Designing a minibinder against the phosphocarrier protein HPr

The starting design is a helical minibinder of 71 residues that lays its second and fourth helices against its target, the phosphocarrier protein HPr from Psittacicella. Every structure and binding outcome here is predicted by computation, and none is measured.

Target sequence: MTVSKDLIITAPHGIHMRPATAFAKAAKEFESKVTITAAGETVSAKSPVKIISLNLAKDTAITLTCDGADEEKALETLSALINTLE

Starting design: DPQIDSFRNLPAVREFASMLVEEARESKASPRDRRRMLRFAERALRAAENGDPRAAFRYAMGYLGVLLANQ

Folding the sequences together gives this model.
């Protein structure tokens, strides 16, 4: 089973090393596989370096996808988190 | 560059590098590529610990290069 949510990055400086690390750390607390898709590229959100490779600037559209036993909790928590990591 | 701006926060750079070491150890890449990834990640961590966050970031980019080239 898989759940997804479409989001816009609102962080003024985008998702660079510090927010990418914080997000990946939070994602690793969930059993679910967590991925971010931007511009047709999909990466594990549990890898801060892969998140950085997406170059998620302010106003970038992404899809956050969670697949696993705790997928709904993961999606709820992580979608609320990503735009607070300025 | 927002990625460079983060180097003023050495604890954050160390945490980032530590997560690369974990990622390399958990990797399903070939043993050879895992060793290369681990080498880059450990060098990134040592650079962060030595107060050289720009070097840490450069090693992290080398790590990413192995990761992306892994077939």
């Amino acid at each position: 089973m898989t759940v997804s949510k479409d989001l816009i990055i609102t962080a003024p400086h985008g998702i660079h090393m510090r927010p990418a690390t914080a997000f990946a750390k939070a994602a690793k607390e969930f059993e679910s596989k967590v991925t971010i898709t931007a511009a047709g590229e999909t990466v594990s959100a549990k890898s801060p370096v892969k998140i950085i490779s997406l170059n998620l600037a302010k106003d970038t559209a992404i899809t956050l996808t969670c697949d696993g036993a705790d997928e709904e909790k993961a999606l709820e928590t992580l979608s609320a988190l990503i735009n607070t990591l300025e | 560059d927002p990625q460079i701006d983060s180097f003023r926060n050495l604890p954050a750079v160390r945490e980032f590098a530590s997560m690369l070491v974990e990622e390399a150890r958990e990797s399903k890449a070939s043993p050879r590529d895992r060793r290369r990834m681990l080498r880059f990640a450990e060098r990134a961590l040592r650079a962060a610990e030595n107060g050289d966050p720009r070097a840490a970031f450069r090693y992290a980019m080398g790590y990413l290069g192995v990761l992306l080239a892994n077939q």

On binder helix 2, F16 sits among target M17, T21, P48 and I52, while E15 and E23 make polar contacts on either side. Binder L20, Y63 and L64 gather around target V49. Each variant is made from the best design so far, called the baseline, and compared with it.

The first variant combines E15Y and E26G on helix 2. E15 rests against target T21 and forms a salt bridge with target K25, while E26 has no lasting contact. This form is predicted to perform worse than the baseline. It has no reliable placement on the target, plausibly because tyrosine cannot replace the charge pairing.

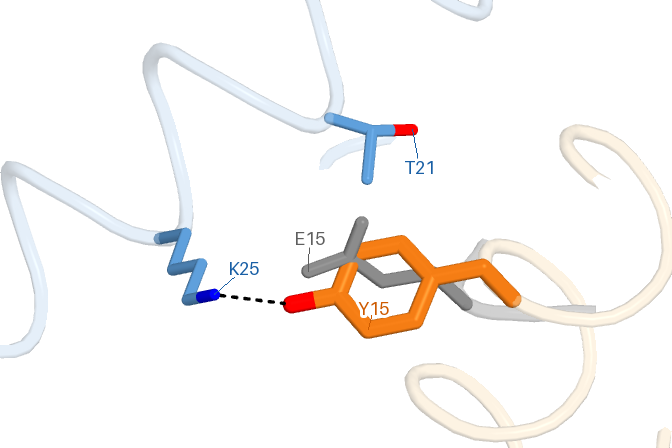
E15Y beside target T21 and K25, with the old side chain gray, the new one orange and target residues blue. Throughout, dashed lines are the polar contacts of just the one model drawn; the text goes by what most predictions agree on, which may be fewer bonds.

Next come P2R and L64F. P2, on helix 1, is free of the target, whereas L64, on helix 4, meets target V49 and S53. In the prediction, the change seems to hurt badly. The binding mode becomes uncertain, and a rigid ring may be too bulky for the leucine's space.

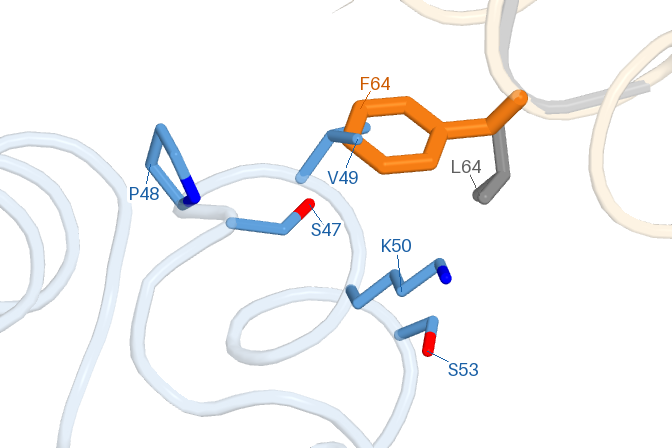
L64F laid onto the baseline pose, near target V49, K50 and S53.

P2A and S6G on helix 1, with G65E on helix 4, alter residues that make no consistent contact. As a result, predicted affinity is lost. No clear pose emerges, and the contacts do not explain why. Glycine might loosen helix 1, or glutamate might crowd the fold.

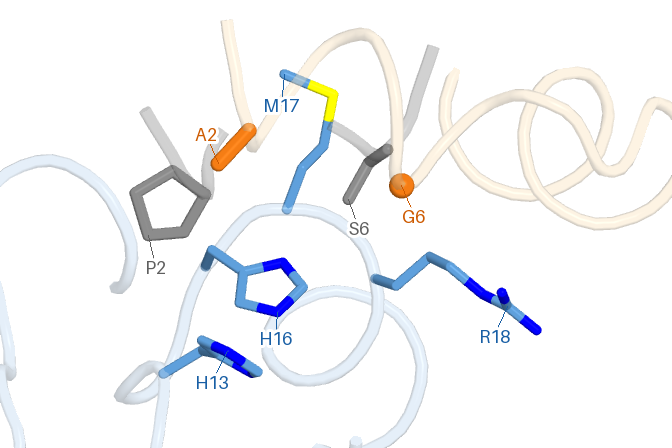
S6G and P2A with target H13, H16, M17 and R18.

E23Q changes the binder's hydrogen bond partner for target S47, and L67E replaces a helix 4 leucine lying against target K50. This form is computed to perform worse than the baseline. Its placement is unresolved, so putting an acid near a lysine does not guarantee a gain. Losing either the charge at 23 or the nonpolar surface at 67 could be responsible.

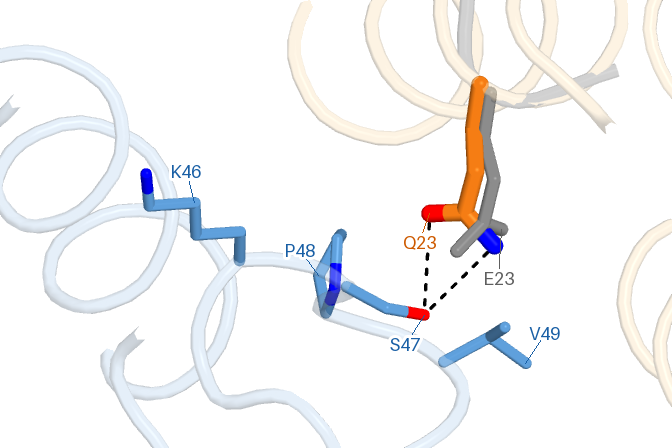
E23Q with target K46, S47, P48 and V49.

P2H, Q3L and N9Y lie near the binder's amino terminus. Of the old residues, only N9, in a loop, grazes the target, at R18. The change seems to do essentially nothing to predicted binding, and it is not kept. Y9 does settle against target R18, but any benefit is apparently small or offset by the other mutations.

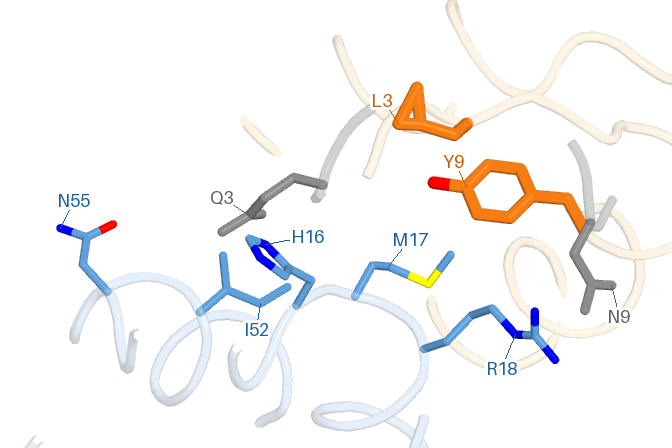
N9Y and Q3L with target H16, M17, R18, I52 and N55.

M19F is paired with E23D. On helix 2, M19 fits among target A24, K28 and P48, and E23 bonds to target S47. With these mutations, much predicted affinity is lost. The model finds no dependable pose. Aspartate keeps the charge but may fall short of the serine, and phenylalanine may lack methionine's ability to bend into place.

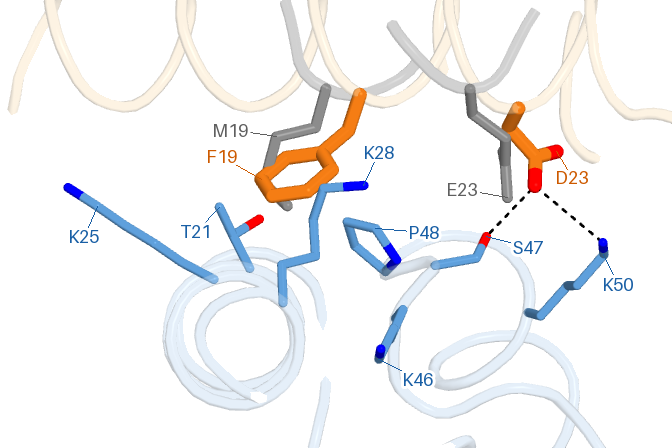
M19F and E23D near target K25, K28, S47 and P48.

E15M, F16Y and L67I alter, respectively, the salt bridge to target K25, the ring among target M17, T21, P48 and I52, and the contact with target K50. This form is predicted to perform far worse than the baseline. It cannot be placed with confidence. Removing a charge pair and pushing a hydroxyl into a largely nonpolar patch are both plausible costs.

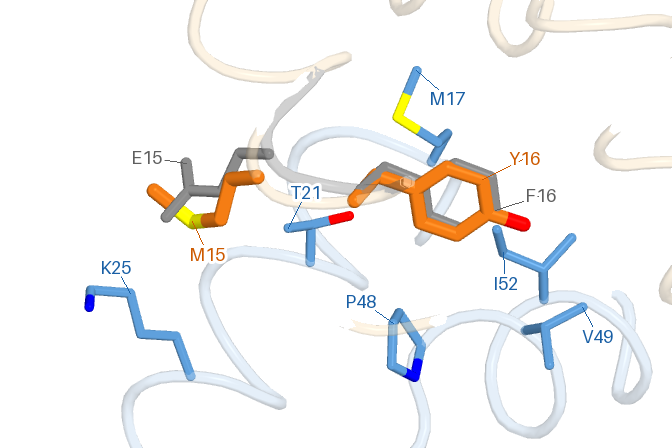
F16Y and E15M with target M17, T21, K25, P48 and I52.

A12G trims a helix 2 alanine that brushes target R18, and L67W enlarges the leucine beside target K50. The change seems to hurt modelled binding. No firm pose results. Tryptophan may be too large here, though the pairing leaves the cause open.

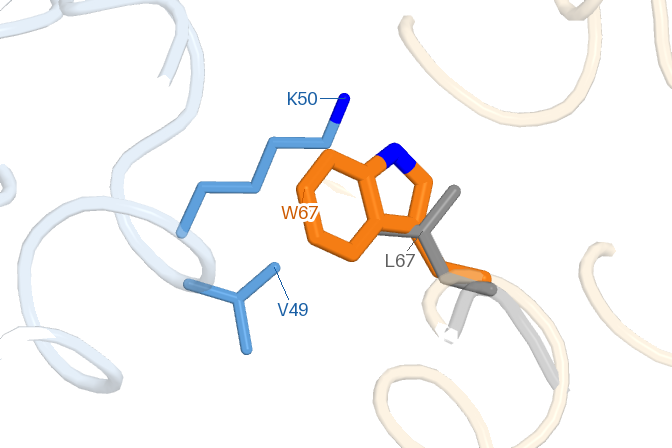
L67W laid onto the baseline pose, beside target V49 and K50.

F16I and E23N revisit the central ring and the hydrogen bond to target S47. As a result, predicted affinity falls sharply. The binding mode is again unclear. A shorter, branched isoleucine probably cannot fill the space between target M17 and P48, and asparagine gives up both reach and charge.

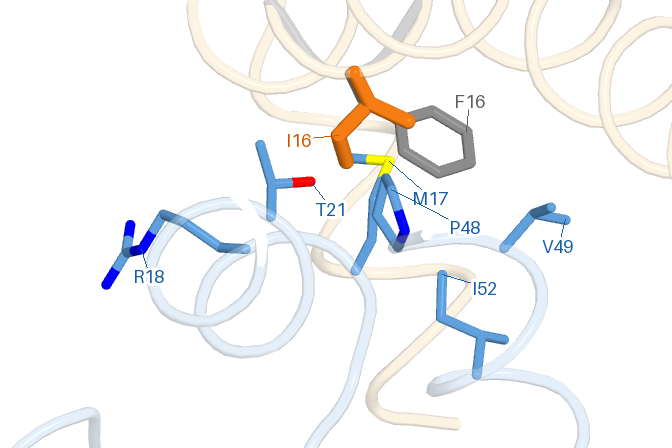
F16I laid onto the baseline pose, among target M17, T21, P48 and I52.

Another variant joins P2N, away from the interface, with M19Y and L67E. M19 touches target A24, K28 and P48, and L67 touches target K50. It is computed to perform far worse than the baseline, with no settled pose. Both aromatic replacements of M19 accompany large losses, which suggests a preference for a flexible chain, although neither is tested alone.

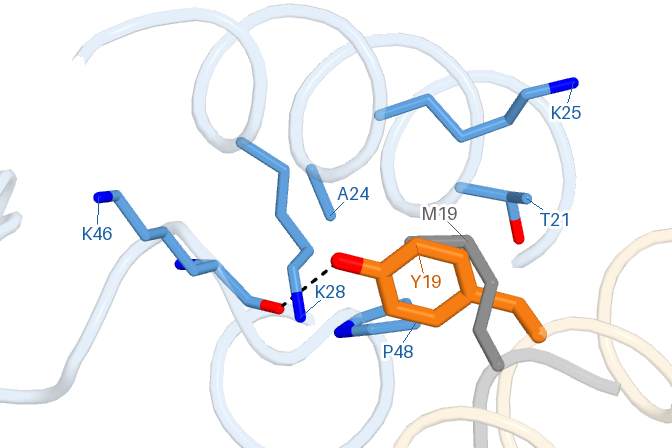
M19Y with target A24, K25, K28 and P48.

A12L and E22V change helix 2 residues that only skim target R18 and K28, respectively. In the prediction, the change seems to hurt. Yet L12 now lies against target R18 and T21, and binder F7 reaches target M17, while V22 makes no lasting contact. Added contacts need not mean improvement. Perhaps valine, a poor helix former, costs more than they return.

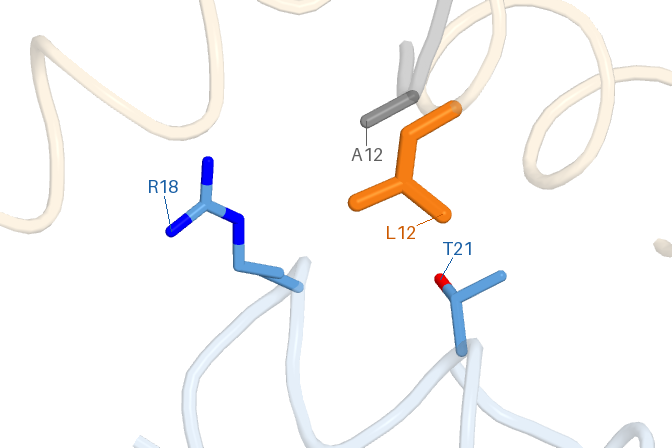
A12L with target R18 and T21.

E15N and E23S replace the glutamates that engage target K25 and S47. Much of the expected affinity is lost. The binder has no reliable placement, consistent with short, neutral side chains failing to hold the polar contacts along helix 2.

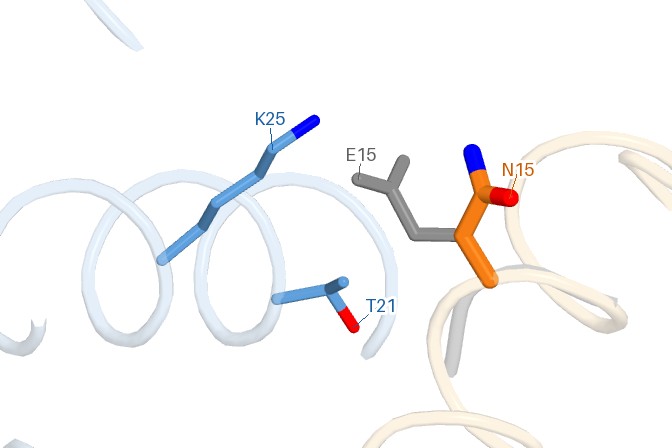
E15N laid onto the baseline pose, beside target T21 and K25.

E23S now appears with P2Q, so only the partner of target S47 changes at the interface. This seems to hurt predicted binding severely, and the pose is uncertain. Since P2 makes no regular contact, the loss of E23 is the likelier cause.

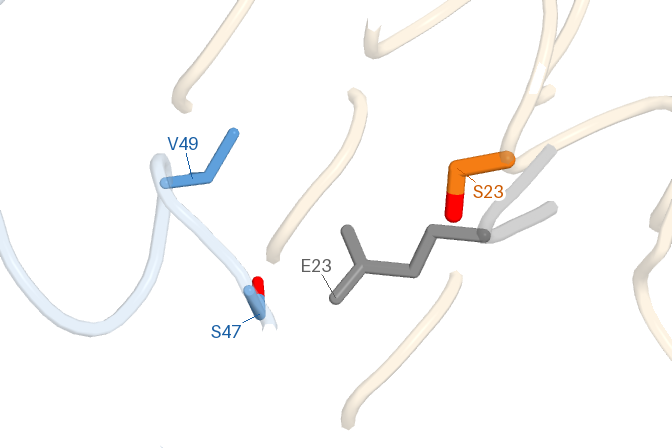
E23S with target S47 and V49.

N9Y returns alongside F57Y. N9 grazes target R18, and F57, on helix 4, has no persistent contact. As a result, a great deal of predicted affinity is gained, and this variant becomes the baseline. Y9 rests on target R18, and Y57 lightly touches target I52. Helix 1 also engages: binder Q3 and S6 meet target H16, and Q3 hydrogen bonds to the backbone of target M17. An aromatic ring suits arginine's flat, charged group, but the earlier variant with N9Y showed no gain. Either F57Y matters, or P2H and Q3L masked a benefit.

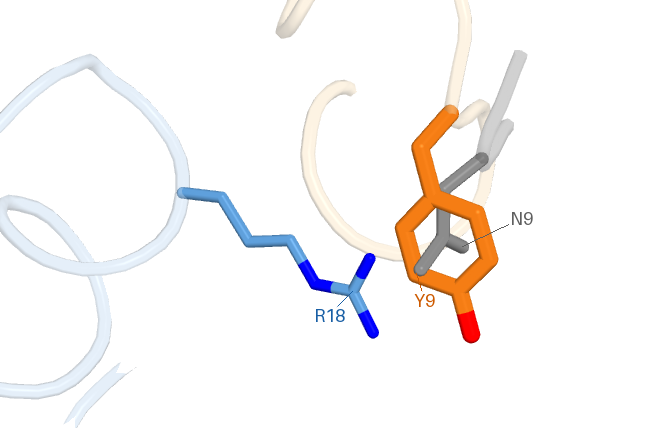
N9Y beside target R18.

On this baseline come A12G, A41V and Q71E. A12 now lies against target M17 and R18, A41 on helix 3 is off the interface, and the terminal Q71 hydrogen bonds to target K50. This form is predicted to perform better than the baseline, and all three mutations are carried forward. E71 forms a salt bridge with target K50, G12 only brushes target M17, and V41 stays clear of the target.

Elsewhere, binder F7 gains contact with target I52, binder L20 reaches target P48, and binder E26 pairs with target K28. Binder Q3 loses its bond to target M17, and binder E15 and L64 lose their packing against target K25 and K50, respectively. Better charge matching or a small shift in seating could explain the gain.

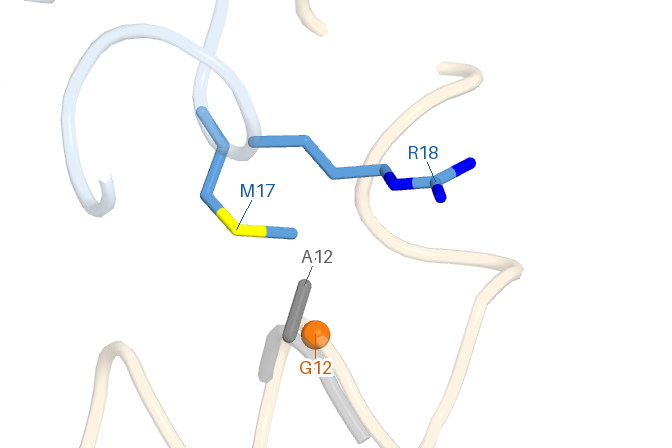
A12G with target M17 and R18.

V13S, L20I and L64M alter the nonpolar face. V13 skims target M17, L20 covers target P48 and V49, and L64 meets that same valine. The change seems to hurt computed binding. S13 and I20 keep the old contacts and M64 adds target S53, while binder S6 gains hydrogen bonds. However, binder E26 loses its salt bridge and Y57 its packing on target I52, which may reflect a poorer overall fit.

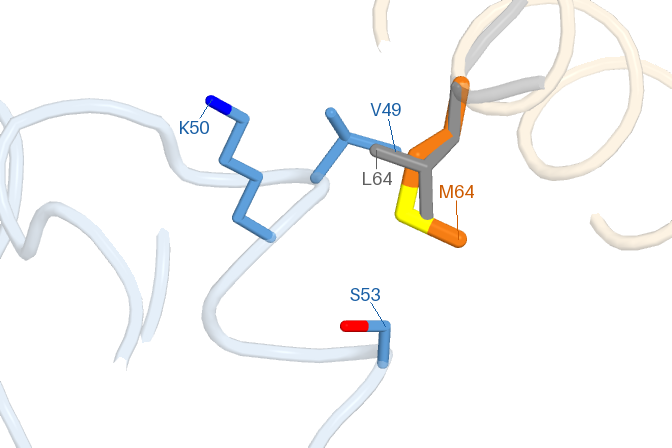
L64M with target V49, K50 and S53.

P2N is combined with E23K. In this baseline P2 lies against target H13 and H16, and E23 still bonds to target S47. Predicted affinity drops steeply, and no trustworthy pose remains. Lysine cannot accept a hydrogen bond and may be repelled by target K46 and K50, though losing the proline could also count.

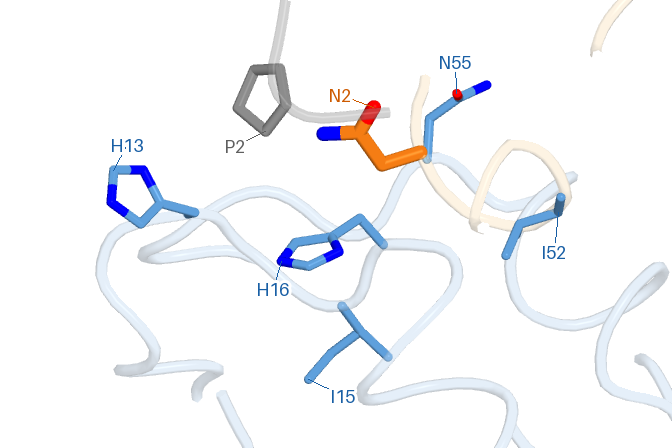
P2N laid onto the baseline pose, near target H13, H16 and N55.

Y9N, Y57F and E71Q restore starting residues at positions that contact target R18, I52 and K50, respectively. This form is predicted to perform on a par with the baseline, which stays. N9 and F57 make only light contacts, and Q71 trades the salt bridge for a hydrogen bond. Binder Q3 loses a bond to target N55, but new bonds from binder S6 to target H16 and the target R18 backbone may compensate. The tyrosines and E71 thus appear dispensable as a group once G12 and V41 are present.

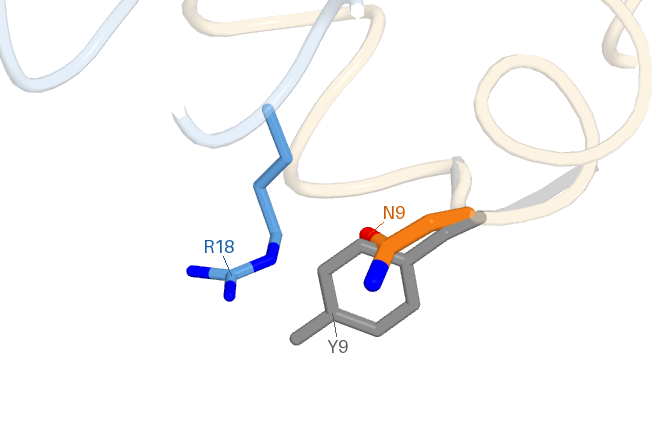
Y9N beside target R18.

The best design overall carries N9Y, A12G, A41V, F57Y and Q71E. It is predicted to bind far better than the start, with a confidently modelled interface.

Final design: DPQIDSFRYLPGVREFASMLVEEARESKASPRDRRRMLRFVERALRAAENGDPRAAYRYAMGYLGVLLANE

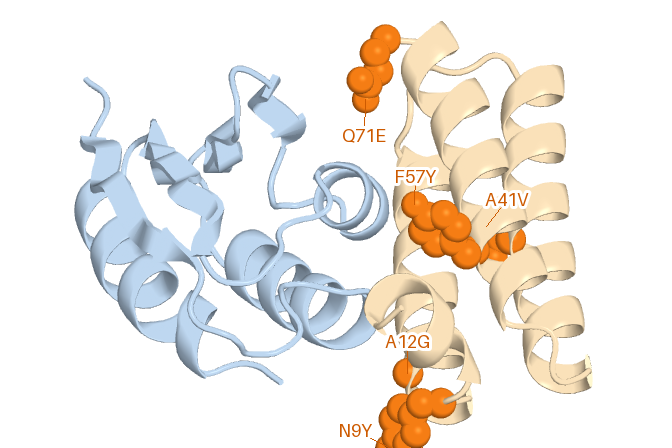
The final complex, with the target pale blue, the binder pale orange and side chains that differ from the start as orange spheres.

Against this target, the predictions favor a closely fitted nonpolar center: phenylalanine at binder position 16 against target M17, P48, V49 and I52, flexible methionine at 19, and leucines at 20, 64 and 67. Around it they favor long acidic side chains, especially E23 for target S47 and E15 for target K25, with binder E26 and E71 pairing with other lysines. The better designs also bring helix 1 against target H16 and M17, while positions 9, 57 and 71 allow some latitude.

Because the mutations come in groups, conclusions about single positions remain inferences. With that caution, the predictions argue against replacing F16, putting aromatic rings at 19, 64 or 67, removing the charge at 15, and shortening, neutralizing or reversing the charge of the glutamate at 23.